Side-chain changes in a minibinder directed at a plant 2,4-dienoyl-CoA reductase

The site on this flowering-plant 2,4-dienoyl-CoA reductase posed a problem of mixed chemistry. Formed largely from loops, it set exposed hydrophobic side chains among charged residues and free backbone groups, so a binder had to cover the greasy patches without stranding their polar neighbours. All structures and outcomes here were computed rather than measured, with each mutation judged by how a predictive model scored the interface.

Target sequence: MESPFKADALKGKVALLTGGGSGIGFEISTQFGNHGASIAIMGRRKNVLDDAVSSLRSLGIPAVGFEGDVRKKEDAQRVVEATVKHFGKLDILVNGAAGNFLVSAEDLSPNGFKTVMDIDSVGTFTMCHEALPYLKKGGPGRTSSSGGFILNISATLHYTASWYQIHVSAAKAAVDATTRNLALEWGTDYDIRVNGIAPGPIGDTPGMSKLVPEEINNNVREDMPLYKLGTRWDIAMAAVYLASDAGKYVNGSILPVDGGLWLSKPRHLPKDAVKRFSRSVENRSRAKPDGVPTSKL

Starting design, a helical minibinder of 85 residues: SMKELVLLMFAIAEDPHEVHDMLENQLESYEDVEGKEQFVRAVAEAIASIDDPEDAQRLYNVFREVLEDDPDLLELFERLMRELQ

In silico complex, binder last:
Amino acid sequence: MESPFKADALKGKVALLTGGGSGIGFEISTQFGNHGASIAIMGRRKNVLDDAVSSLRSLGIPAVGFEGDVRKKEDAQRVVEATVKHFGKLDILVNGAAGNFLVSAEDLSPNGFKTVMDIDSVGTFTMCHEALPYLKKGGPGRTSSSGGFILNISATLHYTASWYQIHVSAAKAAVDATTRNLALEWGTDYDIRVNGIAPGPIGDTPGMSKLVPEEINNNVREDMPLYKLGTRWDIAMAAVYLASDAGKYVNGSILPVDGGLWLSKPRHLPKDAVKRFSRSVENRSRAKPDGVPTSKL
Amino acid sequence: SMKELVLLMFAIAEDPHEVHDMLENQLESYEDVEGKEQFVRAVAEAIASIDDPEDAQRLYNVFREVLEDDPDLLELFERLMRELQ
Repeated sequence: MESPFKADALKGKVALLTGGGSGIGFEISTQFGNHGASIAIMGRRKNVLDDAVSSLRSLGIPAVGFEGDVRKKEDAQRVVEATVKHFGKLDILVNGAAGNFLVSAEDLSPNGFKTVMDIDSVGTFTMCHEALPYLKKGGPGRTSSSGGFILNISATLHYTASWYQIHVSAAKAAVDATTRNLALEWGTDYDIRVNGIAPGPIGDTPGMSKLVPEEINNNVREDMPLYKLGTRWDIAMAAVYLASDAGKYVNGSILPVDGGLWLSKPRHLPKDAVKRFSRSVENRSRAKPDGVPTSKL
Repeated sequence: SMKELVLLMFAIAEDPHEVHDMLENQLESYEDVEGKEQFVRAVAEAIASIDDPEDAQRLYNVFREVLEDDPDLLELFERLMRELQ
């Protein structure tokens, strides 16, 4: 799908993306590169990084991959420093590395809870902390402003609640708090913008298994306000907006890109019932003892 | 059950990297060998319960990759897969 942004929207920027070798993170890496950025990706799996770098380079995007675990401060420091050594600077940090697995709260151990908190929450802050020396290009006393940009990948799970993801929900709430607090502190001190994206469900492929009945897949789409799953491209375009000059006044925001799904919940008064009930109430209000006619719905 | 949740995670995933990461994260959530071995057994049982041979092969390949750096768990997994066939 063709981008609505100018091809040079991120020209000359260097972006480091954790989780940038697969899924949403890879699409963000690709679209940042298609808009002029040089790309460093970080992840735990060398083969995933190598394949992603090869793909990016085949598109003409300067790209490099660094193996590392966001939970380890020494890995975060090393990867940030290697990015700067390779490209000469760092302008954009995308924290896309995330953990997940499905488990009931009853069956989840405290260590299982901590596992996801460490990846998503602690890992996000750790990467931000180690990137700061290279992102802080602005702030009080400068003659010009050119601070860095941080994008944290969140979720909408903690806006309401979701089955069997209490650990992920808690972690993403902490990520959002980190986004807002860093936007205040580092915006003030260093002219760094810090925002988040909260993706909804993504389905730009048919999936990897045939286990889910077609009837259930159709019902999922009918519950969505836009009647379709999002694509990785949808998330990446929001990322381009926020990272580009178009987003220069957006700071401390977590943008839901979920087709409005988090607003969808069982209603006491469903849409059809509201219309029928409203006409019933209107008919009763028009019934007067003096014979004023009742209107029909 | 753990087996049913493994099947659900596999069913809803968009690509093998997502399944890989979910299974790896769950494996890492266990502090001791006994918990890790129970999880390996649950994944083996999940694979064995899949009727579609292409789906079964895909989940097998993904979890084998998750275990590639743990020879003891990989050996357990391979033994269980042979026993459950």

In trial 1, His17→Asn altered a residue in binder helix 2 that lay against target Ser22 and Val48 and hydrogen-bonded to target Arg45. Predicted affinity rose, and the mutation was carried forward. Asn17 kept the Ser22 and Arg45 contacts but left Val48, while binder His20 lost its hydrogen bond to Arg45. A smaller polar group may have fitted more easily, although the contacts alone did not explain the gain.

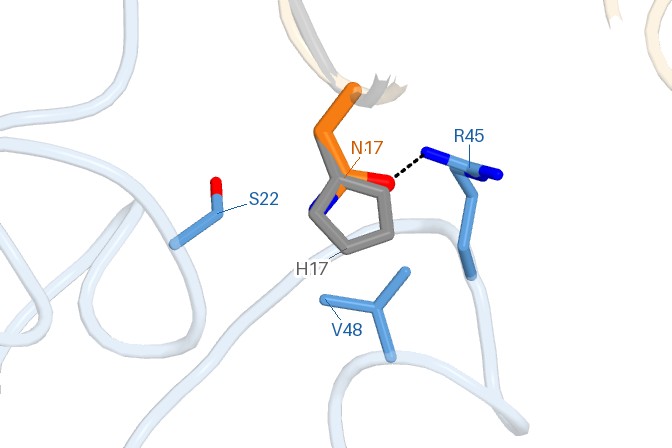
Binder His17→Asn beside target Ser22, Arg45 and Val48, with the old side chain gray, the new one orange and target residues blue. Here and below, any dashes link polar atoms that lie close in one sampled model; some don't hold up in repeat predictions, and the text doesn't count them.

Trial 2 introduced Gln26→Trp where helix 2 rested on target Phe101. Predicted affinity was essentially unchanged, and the mutation was not kept. Tryptophan met the same phenylalanine, so its larger ring apparently added little.

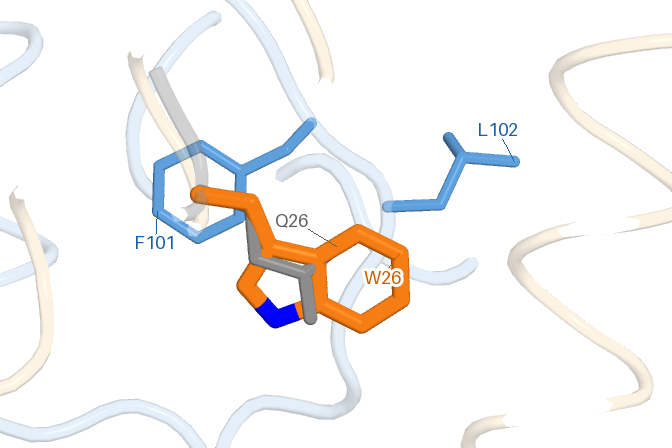
Binder Gln26→Trp with target Phe101 and Leu102.

Trial 3, Asp15→Ser/Glu54→Pro, replaced a loop residue salt-bridged to target Arg232 and a helix 4 residue salt-bridged to target Lys210. The variant scored about level with the best design so far and was set aside. Ser15 only grazed target Met208 and Pro54 made no lasting contact, suggesting that neither salt bridge was essential.

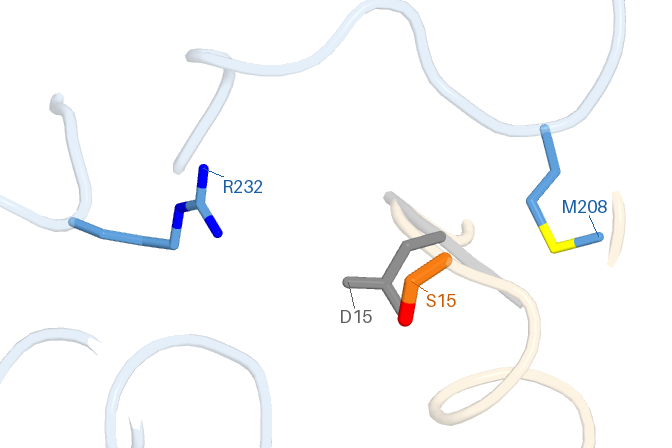
Binder Asp15→Ser with target Met208 and Arg232.

In trial 4, Asp15→Tyr/Asp21→Leu changed the same partner of target Arg232 and a helix 2 aspartate that brushed target Arg45 and Asn100. Predicted affinity fell sharply, and the pair was discarded. The binder could not be placed reliably on the target. Bulk in the loop or loss of an acid near the target's arginines might have been responsible.

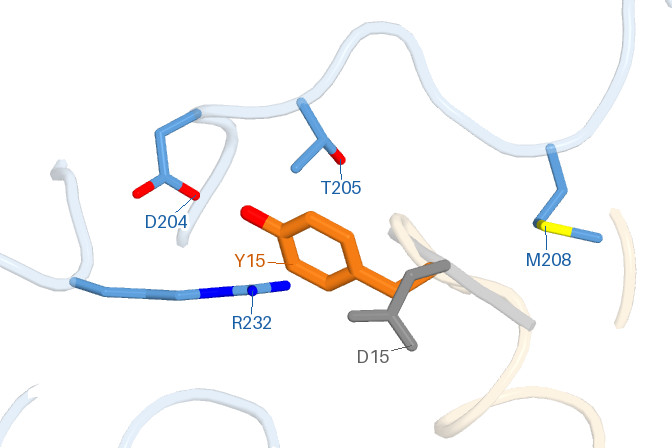
Binder Asp15→Tyr, overlaid on the earlier design's pose, with target Asp204, Thr205, Met208 and Arg232.

Trial 5 tested Ser29→Tyr/Glu65→Lys. Binder Ser29, in helix 2, touched target Phe101 and hydrogen-bonded through its backbone to target Asn111, while Glu65, in helix 4, had a salt bridge to target Arg45 and a hydrogen bond to target Asn47. This variant was expected to be a much weaker binder and was dropped. No dependable pose emerged. Repulsion between lysine and Arg45, or crowding by tyrosine, was a plausible cause.

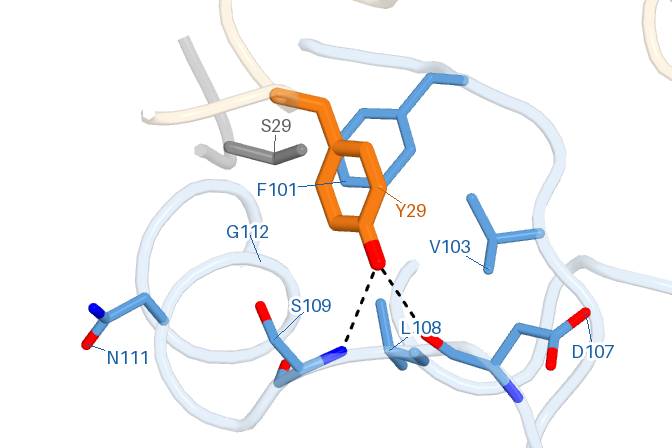
Binder Ser29→Tyr with target residues including Phe101, Ser109 and Asn111.

Trial 6, Phe10→Asn/Glu65→Leu, changed that glutamate along with a helix 1 phenylalanine lying on target Met208, Ser209 and Leu211. The pair was inferior by the score and was not retained. Asn10 found no stable partner, Leu65 scarcely reached target Arg45, and binder Ala13 and Glu14 lost backbone hydrogen bonds to the target. Lost aromatic packing, lost charge pairing or both could have accounted for the decline.

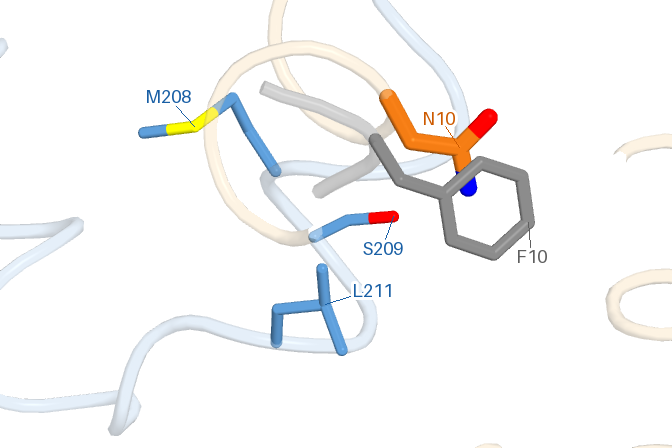
Binder Phe10→Asn with target Met208, Ser209 and Leu211.

Trial 7 made Asp52→Tyr/Asp55→Arg. Binder Asp52, in a loop, formed a salt bridge with target Lys210, while Asp55, in helix 4, hydrogen-bonded to that lysine's backbone and touched target Ser209. Predicted affinity held roughly steady, leaving the best design so far in place. Tyr52 had no consistent contact and Arg55 leaned on target Leu211. The original polar contacts were probably dispensable, or offset by the new packing.

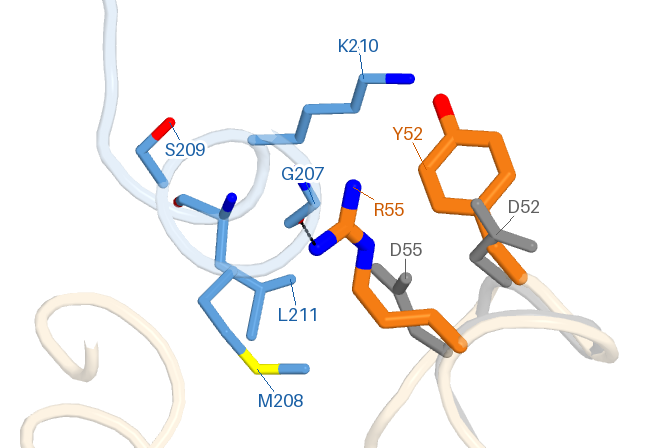
Binder Asp52→Tyr/Asp55→Arg along target residues Gly207 to Leu211.

Trial 8 combined Leu5→Tyr/Glu14→Gln. Binder Leu5, in helix 1, touched target Tyr164, and binder Glu14, in the following loop, hydrogen-bonded to target Thr205 while lying near the like charge of target Asp204. Predicted affinity was higher, and both mutations joined Asn17 in the best design so far. Tyr5 spread across target Leu102, Val103, Ser104, Asp107 and Tyr164, hydrogen-bonding to Asp107 and to the side chain and backbone of Ser104. Gln14 preserved the Thr205 bonds without the negative charge, and binder Leu8, Ile12 and Met22 gained hydrophobic contacts. A hydroxyl-bearing ring on a partly polar patch and relief of repulsion were both plausible benefits, but their shares could not be separated.

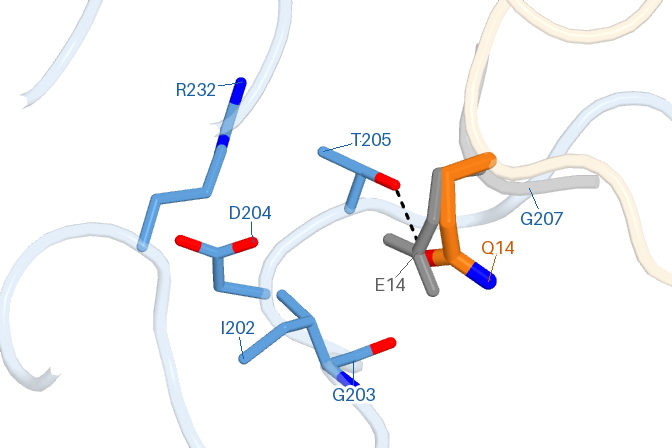
Binder Glu14→Gln with target residues including Ile202, Asp204 and Thr205.

In trial 9, Asn25→Gln lengthened a helix 2 residue that touched target Phe101 and hydrogen-bonded to the backbone of target Asn100. Predicted affinity fell, so asparagine stayed. Gln25 kept those contacts and reached target Gly99 and Ile119. However, binder Glu28 lost its salt bridge to target Arg44 as binder Asp21 gained one, and binder Glu65 lost its bond to target Asn47. The extra length may have unsettled the surrounding interface.

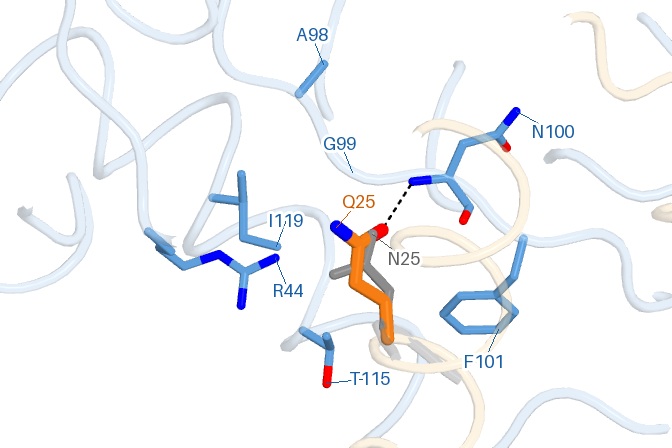
Binder Asn25→Gln with target residues including Arg44, Gly99, Asn100, Phe101 and Ile119.

Trial 10, Asn25→Gln/Gln26→Trp, changed both of these neighbours of target Phe101 together. The variant was comparable by the score to the best design so far and was not adopted. Gln25 now also bonded to the backbone of target Ala98, and Trp26 extended to target Val103. Tryptophan therefore seemed to offset the cost of glutamine, perhaps through these added contacts.

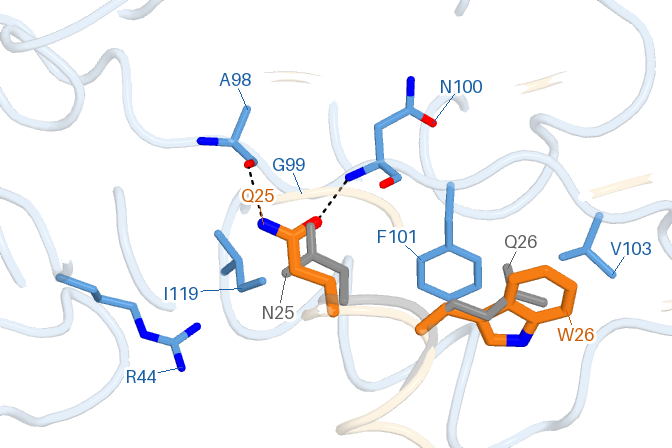
Binder Asn25→Gln/Gln26→Trp with target residues including Ala98, Asn100, Phe101 and Val103.

In trial 11, Leu7→Tyr enlarged a helix 1 residue in marginal contact with target Leu211. Predicted affinity was far lower, and leucine was retained. Tyr7 lay against target Leu211 and Pro213, but binder Tyr5 lost its contact with target Val103 and its bonds to target Ser104, gaining one to the backbone of target Leu102. The added bulk probably shifted helix 1 at the expense of more useful interactions.

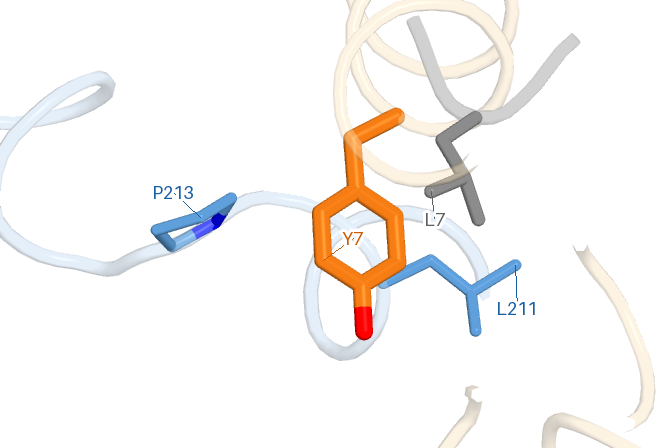
Binder Leu7→Tyr, with the earlier binder overlaid on the new pose, beside target Leu211 and Pro213.

Trial 12, Glu24→Asp, shortened a helix 2 acid salt-bridged to target Arg44. There was no appreciable change in predicted affinity, and glutamate stayed. Aspartate formed the same bridge, suggesting that either length could present the charge.

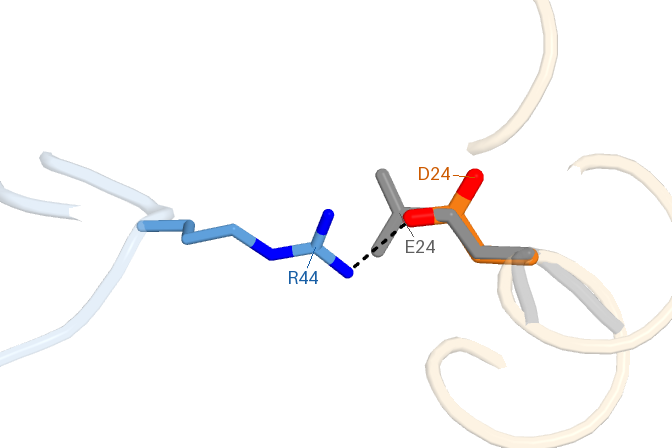
Binder Glu24→Asp with target Arg44.

Trial 13, Met9→Gln/Asn25→Gln, altered a helix 1 methionine covering target Phe101 and Leu102 and the asparagine bonded to target Asn100. The result was expected to be a weaker binder and was rejected. Gln9 touched the same residues and Gln25 bonded to the backbone at target Ala98 and Asn100, but binder Asn17 left target Ser22 and binder Met22 left Phe101. An amide may have suited this hydrophobic patch less well than methionine, although Asn25→Gln alone had already been unfavourable.

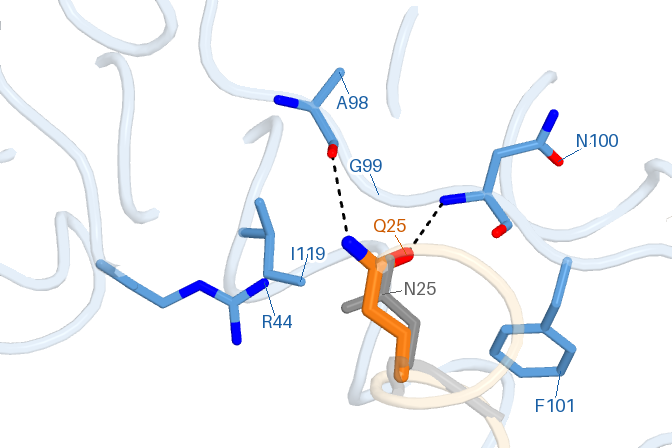
Binder Asn25→Gln with target residues including Ala98, Asn100 and Phe101.

In trial 14, Asp15→Leu/Glu31→Met replaced two binder loop acids, the first by then only skimming target Met208 and the second resting on target Asn111. Predicted affinity fell steeply, and neither mutation was kept. The pose was too uncertain to interpret. Together with the serine and tyrosine variants, this hinted that binder position 15 disfavoured large hydrophobic groups, though it was never changed alone.

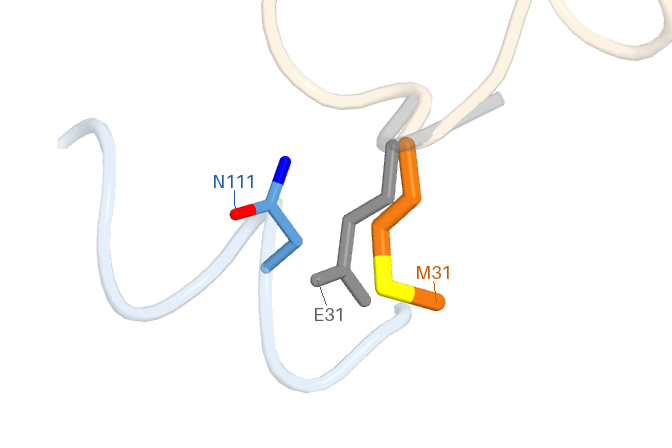
Binder Glu31→Met with target Asn111.

Trial 15, Met9→Val/Asp55→Gln, changed the methionine on target Phe101 and Leu102 and the aspartate bonded to the backbone of target Lys210. The variant was greatly inferior by the score and was discarded. Val9 hardly reached Leu102, and Gln55 touched target Ser209 without the backbone bond. Binder Tyr5, Leu8 and Asp52 also lost interactions. Since position 55 had tolerated arginine in an earlier pair, the short, branched valine was the likelier cause, but it was not tested separately.

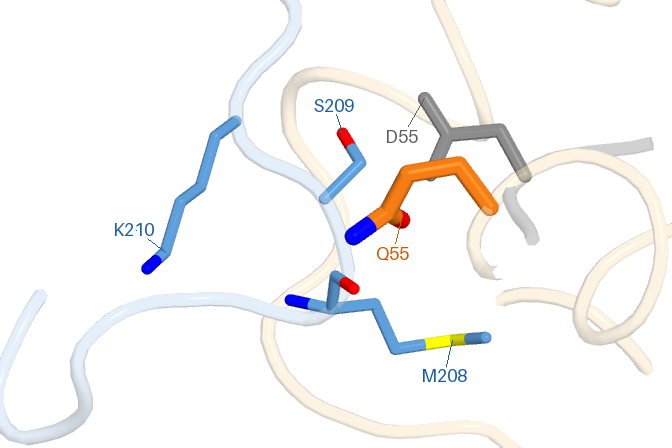
Binder Asp55→Gln with target Met208, Ser209 and Lys210.

The best design overall came from trial 8 and carried Leu5→Tyr/Glu14→Gln/His17→Asn. Its predicted affinity was far higher than that of the starting design, and its interface was modelled with confidence.

Final sequence: SMKEYVLLMFAIAQDPNEVHDMLENQLESYEDVEGKEQFVRAVAEAIASIDDPEDAQRLYNVFREVLEDDPDLLELFERLMRELQ

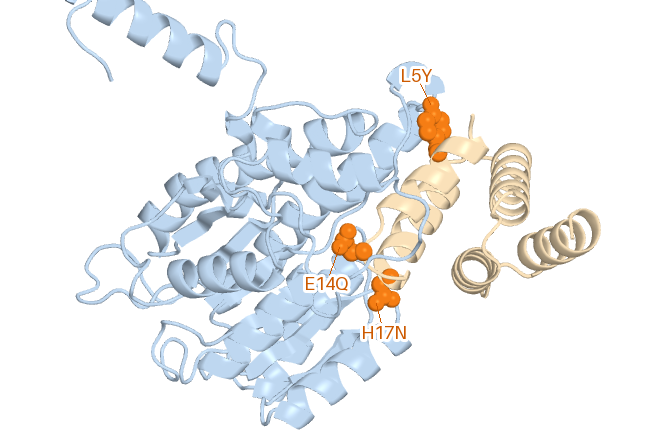
The final complex, with the target pale blue, the binder pale orange and the side chains that differ from the start shown as orange spheres.

Overall, the predictions favoured hydrophobic cover on two target loops, with binder Leu8, Met9, Ile12 and Met22 over target Phe101 and Leu102, and binder Phe10 over target Met208 and Leu211. Around these patches they favoured well-fitted hydrogen bonding by the binder: asparagine at 17 for target Arg45, asparagine at 25 for the target Asn100 backbone and, tested only together, tyrosine at 5 for target Ser104 and Asp107 with neutral glutamine at 14 for target Thr205. Binder acids at 24, 28 and 65 complemented target Arg44, Arg45 and Arg71, whereas salt bridges to target Lys210 and Arg232 appeared optional. The predictions argued against tyrosine at binder position 7 and against glutamine at 25 without Trp26, even though both added contacts. Less certainly, because the mutations came in pairs, they disfavoured shortening Met9, making Phe10 polar, removing the Glu65 charge and placing bulky side chains at binder positions 15 or 29.